# Fitting a minibinder to a Bacteroidota monooxygenase family protein

This site poses a problem of mixed chemistry: greasy helical patches lie among lysines and other polar side chains, beside a strand with backbone groups available for hydrogen bonding. A binder has to accommodate all of these at once. The target is an antibiotic biosynthesis monooxygenase family protein from Bacteroidota, and the binder is a helical, 91-residue miniprotein. None of these binders has been made or assayed, so every structure and outcome is a prediction.

Target sequence: MKAFSLLIFILMVQHVAAYSQDRVAQKPEKVSNFDSTFKSPHPAEKHLIRISEIEIFPEFLDEYISILKEESNASVNNEPGVISIFPMVQKENPTQIRILEFYQDQEAYQSHIASEHFQYYKKSTLHMVKELKLVDMNVLDPSAMSLIFQKLK

Starting binder: NEIIDAFLSFLSKKTKKKLLAVLEAGENEKDKEKVFQRFLRVVAKALMDDDDGDEDDVKLLIISLDFVEDQFYANPGKTLKELKEALKKAV

Each variant is built on the current lead, initially the starting binder, and compared with it.

## N28->G, L40->R and M48->Q

Binder N28 lies in a loop with no lasting target contact. On helix 3, L40 grazes target L126 and M48 rests on target H127.

The variant ranks better and becomes the current lead. G28 remains uninvolved, Q48 keeps the H127 contact, and R40 packs against target L132, though near the like charge of K122. Binder A6, L47 and L60 also pick up target M12, K123 and F9, respectively. That broader packing may explain the gain, but no single edit can claim it.

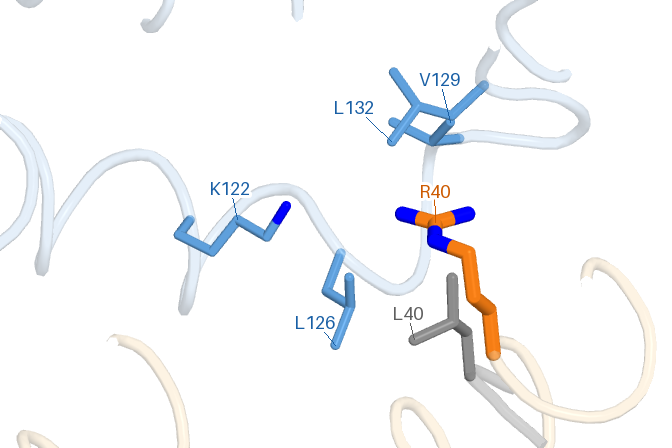
L40->R near target K122, L126, V129 and L132, with the old side chain gray, the new one orange and target residues blue. In every panel, a dashed line is a polar contact in that particular model; the text counts only contacts that most of the models share.

## R40->L and D66->V

The first edit restores leucine in place of the arginine beside target K122 and L132. Binder D66, on helix 4, lies against target I113 and F118 and forms a salt bridge with K122.

This pair ranks better and is carried forward. L40 again skims L126, while V66 keeps the I113 and F118 contacts without the salt bridge. Valine plausibly suits that nonpolar patch better than a carboxylate, which is costly to strip of water, but relieving repulsion at position 40 could also contribute.

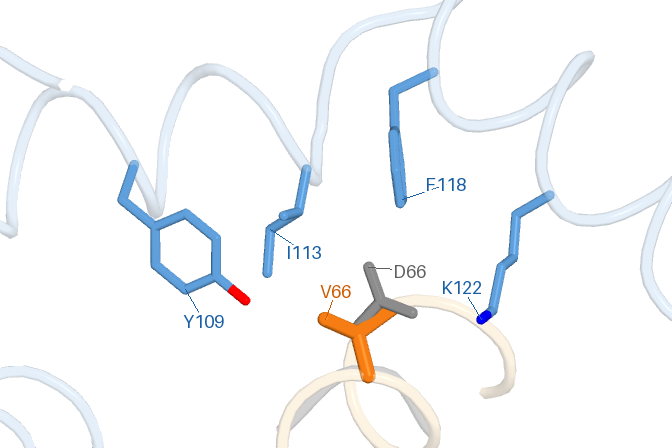
D66->V among target Y109, I113, F118 and K122.

## E33->H, Q48->A and I62->F

Binder E33 brushes target K133, Q48 leans on H127, and I62 nestles among Q119, K122 and K123.

The result ranks far worse. H33 and A48 hold no stable contacts, and F62 retains the two lysines but loses Q119. A rigid ring may fit poorly there, although the other losses confound that reading.

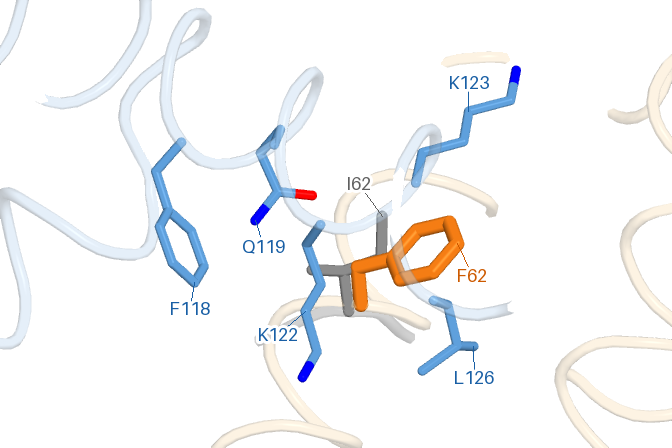
I62->F beside target F118, Q119, K122, K123 and L126.

## Q37->V and I62->H

Binder Q37 packs against target E131 and hydrogen-bonds to the L132 backbone. I62 occupies its niche among target Q119, K122 and K123.

The variant ranks far worse, and its placement is too uncertain to read contacts from. Valine's side chain cannot make that hydrogen bond, and histidine is a flat, polar substitute for isoleucine, so either could be responsible.

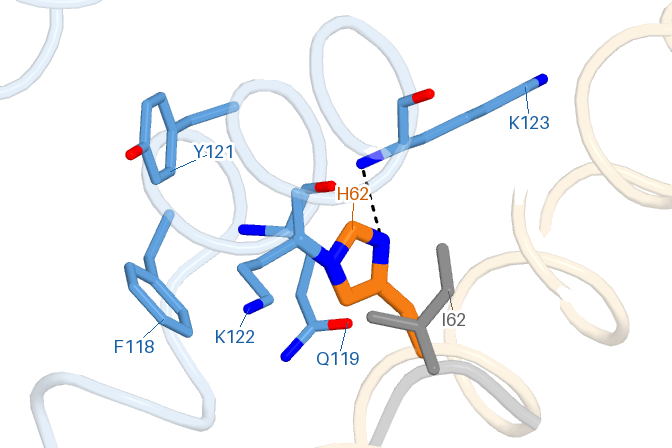
I62->H with target F118, Q119, Y121, K122 and K123.

## F10->L and E69->F

On helix 1, binder F10 touches target I8. On helix 4, E69 pairs with the charge of target K122.

Together these rank far worse, with no reliable binding arrangement predicted. Removing the lysine's acidic partner is a plausible cause, but shrinking F10 could also disturb packing.

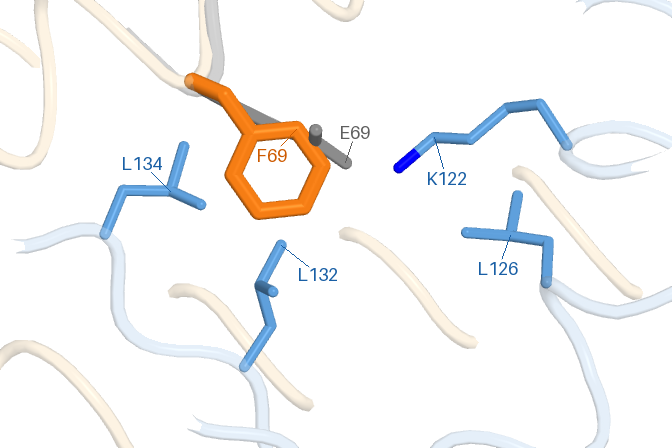
E69->F, laid onto the earlier design's pose, near target K122, L126, L132 and L134.

## Q37->N and Q71->K

Binder Q37 supplies the hydrogen bond to the backbone of target L132, and Q71 rests against target Y19.

The ranking is about the same, so the current lead stays. N37 preserves the bond and the packing on E131, while K71 lets go of Y19. The binder shifts, its E33 forming a salt bridge with target K133 and its R41 bonding to the K130 backbone. A shorter amide seems adequate here.

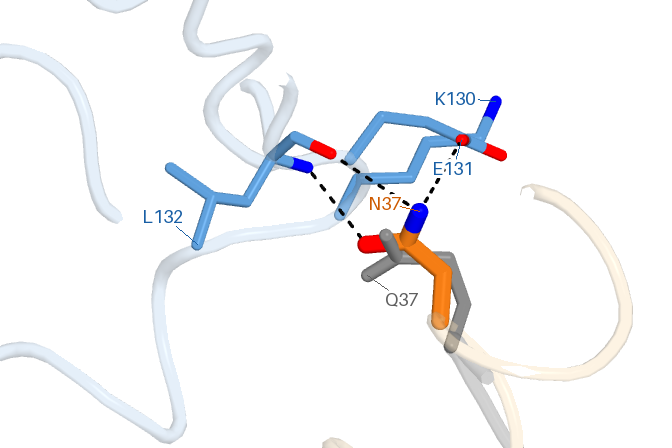
Q37->N alongside target K130, E131 and L132.

## D56->Q and I62->S

Binder D56 makes only glancing contact with target K2, whereas I62 sits against Q119, K122 and K123.

This variant ranks far worse. Q56 disengages, S62 scarcely reaches Q119 and K123, and binder K59 loses its hold on target A114. New contacts from binder I63 and L65 apparently do not compensate. Serine probably leaves the niche underfilled; with the phenylalanine and histidine variants, this suggests a need for aliphatic bulk, though position 62 never changes alone.

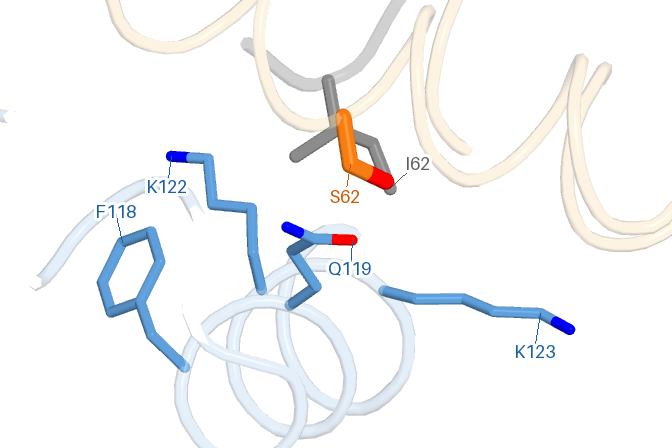
I62->S facing target F118, Q119, K122 and K123.

## I3->V and A44->I

Binder I3 lightly touches target V16, and A44 lies against target L126 and H127.

The combination ranks far worse. V3 meets target H15 and I44 keeps both of alanine's partners, but binder Q48 loses H127. The larger side chain at 44 may wedge the helices apart.

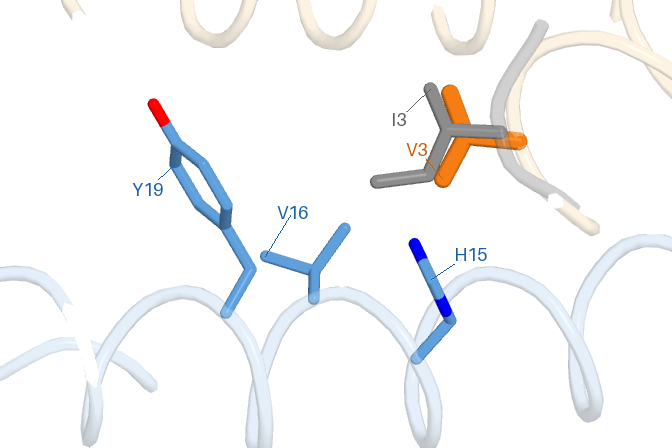
I3->V near target H15, V16 and Y19.

## E2->K and A44->Y

Binder E2 both packs against and hydrogen-bonds to target H15. A44 presents its methyl group to target L126 and H127.

The pair ranks far worse. Binder K2 stays on H15 without the bond, and Y44 keeps only L126; binder D56 picks up target M1. Crowding at 44 again seems likely, though the lost bond may matter too.

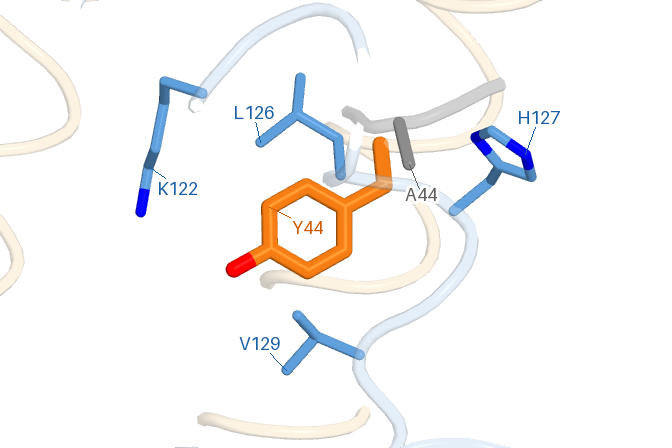
A44->Y beside target K122, L126, H127 and V129.

## I63->T and Y73->L

Binder I63 contacts target F9, I113 and A114. Y73 lies along target L132, K133 and L134 and hydrogen-bonds to the L132 backbone.

The ranking is essentially unchanged, and neither edit is kept. T63 trades A114 for a hydrogen bond to target Q119, while L73 touches only L134 and D136. A gain at one position could be masking a loss at the other.

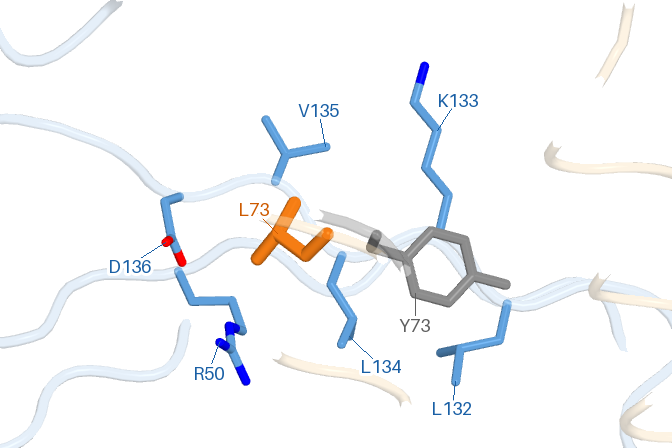
Y73->L with target R50, L132, K133, L134, V135 and D136.

## E33->W, Q37->N and V58->Y

Binder E33 grazes target K133, Q37 engages E131 and the L132 backbone, and V58 packs against K123.

This one ranks worse. N37 keeps its contacts, but Y58 only skims Q119 and K123. W33 settles on L132 and K133, which binder Y73 gives up while reaching target V135. Since N37 is tolerated earlier, the aromatics are the likelier cause, perhaps with tryptophan displacing Y73.

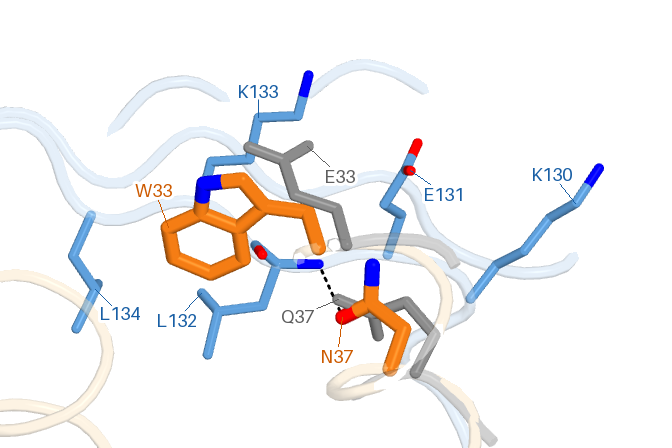
Q37->N and E33->W along target K130, E131, L132, K133 and L134.

## E2->S and I3->L

Binder E2 hydrogen-bonds to target H15, and I3 just reaches target V16.

The variant ranks level with the current lead, which stands. S2 loses the bond and barely meets H15, while L3 packs against target M12 and H15. Either the changes offset each other or this end of the helix matters little.

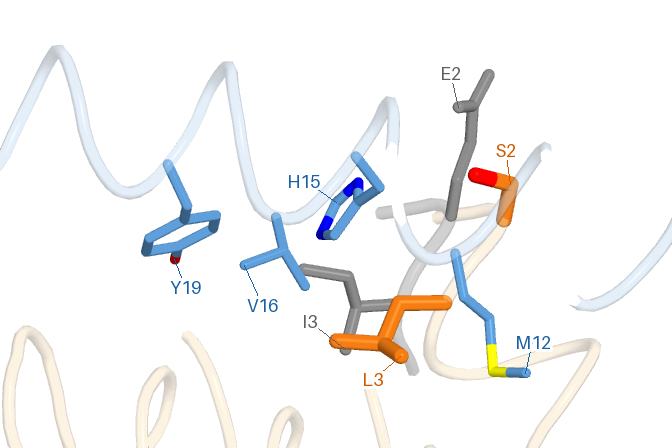
I3->L and E2->S near target M12, H15, V16 and Y19.

## A6->G and Q71->N

Binder A6 touches target M12, and Q71 touches target Y19.

There is no appreciable change in rank, and the edits are dropped. Neither shortened residue maintains a target contact, suggesting that both original contacts are dispensable.

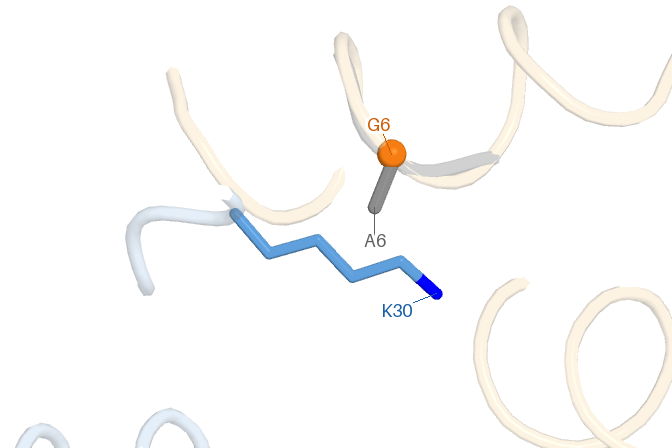
A6->G, with the old binder laid onto the new pose and target K30 drawn.

## L40->M and K59->R

Binder L40 skims target L126. K59 packs against target A114 and Q119 and hydrogen-bonds to the A114 backbone.

The two designs rank about equally, so the current lead remains. M40 packs more fully on L126, and R59 reproduces lysine's contacts. Either long, basic side chain seems able to reach that backbone.

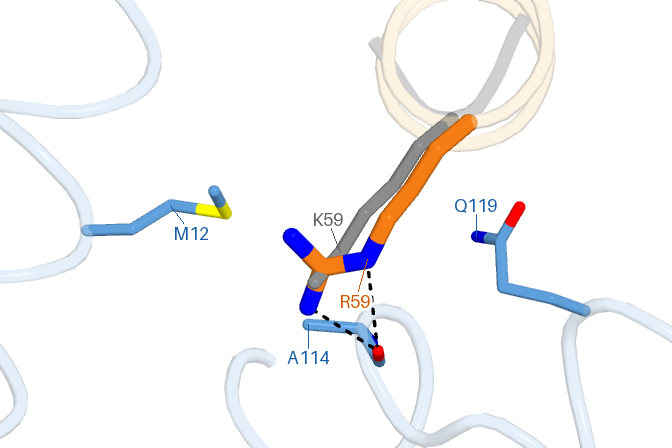
K59->R with target M12, A114 and Q119.

## A44->L and Q48->G

Binder A44 and Q48 share target H127, with A44 also touching L126.

The variant ranks far worse. L44 retains both partners, but G48 has none, binder Q37 loses target E131 and L132, and binder L65 loses L126. As with isoleucine and tyrosine, bulk at 44 may push neighbors off the target; glycine could also weaken the helix.

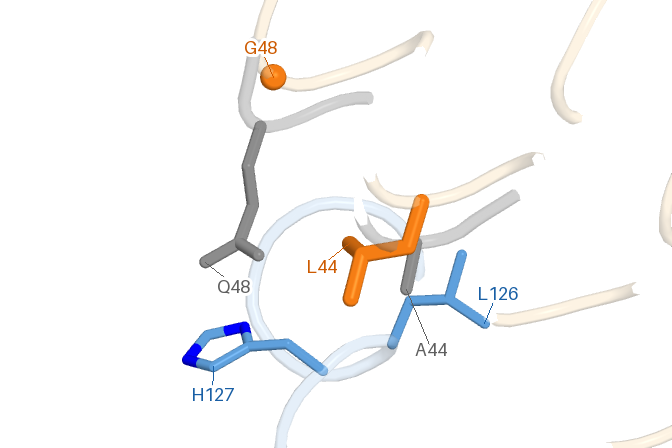
A44->L and Q48->G opposite target L126 and H127.

## I63->T and L65->P

Both edits fall in binder helix 4, where I63 meets target F9, I113 and A114, and L65 meets target L126.

This pairing ranks far worse, and the binder moves. P65 touches K122 and L126, but T63 and binder K59 lose their contacts. Binder E55 gains a salt bridge to target K123, while D57 approaches the like charge of target E116. Proline probably distorts the helix, since T63 is accommodated earlier.

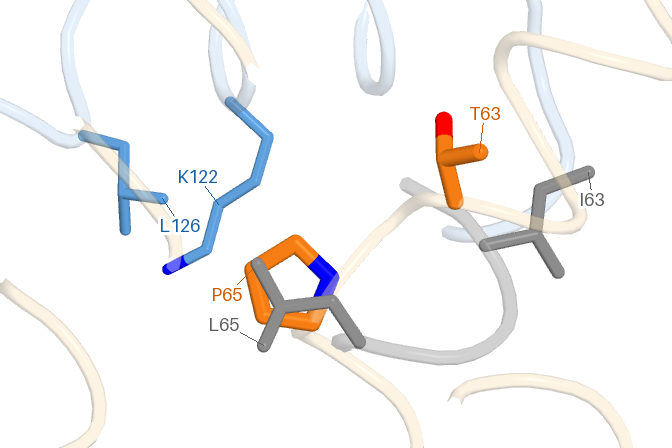
I63->T and L65->P near target K122 and L126, with the old binder laid onto the new pose.

## I3->V and F67->L

Binder I3 brushes target V16, while F67 packs against V16 and I113.

The ranking holds about steady, leaving the current lead in place. V3 has no lasting contact, and L67 keeps both partners and adds target M12, so a ring seems unnecessary here. Tolerance of V3 also points to A44->I as the trouble in their earlier pairing.

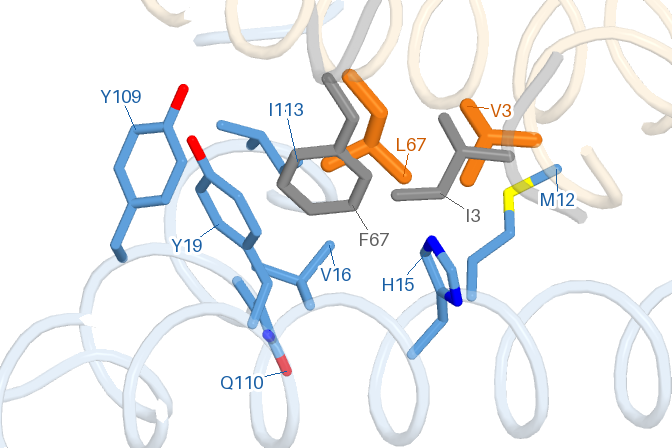
F67->L and I3->V among target M12, H15, V16, Y19, Y109, Q110 and I113.

## I63->T and Y73->F

Binder I63 lies on target F9, I113 and A114, and Y73 spans target L132 to L134, bonding to the L132 backbone.

The variant ranks better and becomes the current lead. T63 keeps F9 and I113 and hydrogen-bonds to Q119. F73 loses tyrosine's bond but preserves its packing. Binder E33 also forms a salt bridge with target K133, and E69 reaches L132. Only position 73 distinguishes this from the T63/L73 variant, so phenylalanine is favored over leucine, probably because it covers more of the strand. Threonine's own contribution remains unresolved.

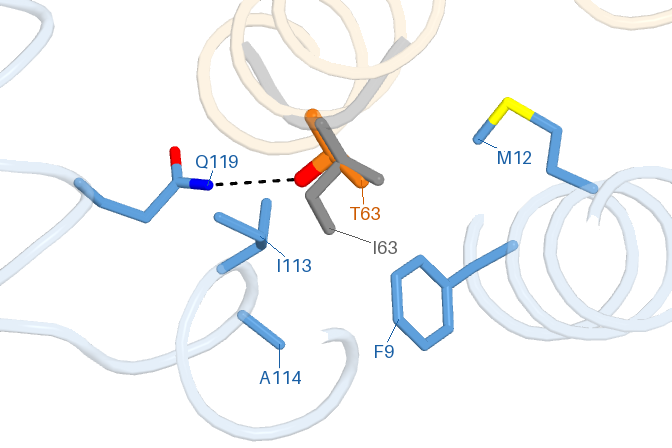
I63->T with target F9, M12, I113, A114 and Q119.

## The final design

That last variant is the best overall, ranking far better than the start, with a confidently predicted interface. It carries N28->G, M48->Q, I63->T, D66->V and Y73->F.

Final binder: NEIIDAFLSFLSKKTKKKLLAVLEAGEGEKDKEKVFQRFLRVVAKALQDDDDGDEDDVKLLITSLVFVEDQFFANPGKTLKELKEALKKAV

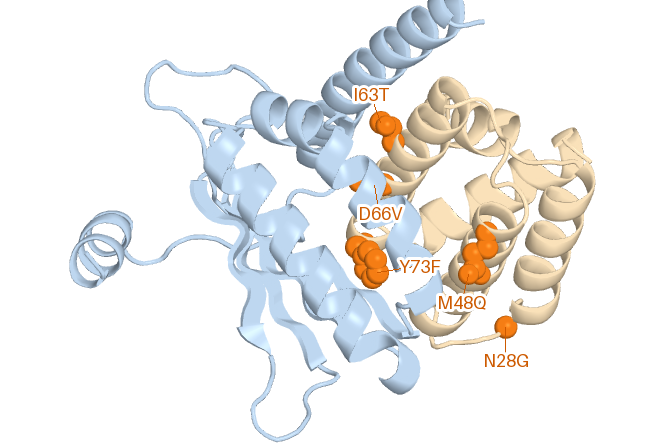
The final complex, with the target pale blue, the binder pale orange and side chains that differ from the start as orange spheres.

## What this target wants

The predictions favor an intact binder helix 4 carrying most of the interface: isoleucine at 62 among target Q119, K122 and K123, valine at 66 against I113 and F118, and an aromatic ring at 73 along L132 to L134. Position 63 accepts threonine, and 67 takes phenylalanine or leucine. On helix 3, they favor alanine at 44, close against target L126 and H127.

Around that packing, the favored designs keep an amide at binder 37 for the target L132 backbone and a long, basic residue at 59 for the A114 backbone. Binder E69 pairs with target K122, and D70, never varied, engages R50 and Y109. Binder positions 2, 3, 6 and 71 appear more forgiving.

Because edits come in groups, the warnings are inferences. The predictions argue against enlarging binder position 44, putting a ring or a small polar residue at 62, and placing proline in helix 4, and more tentatively against stripping away the polar side chains at 37 and 69.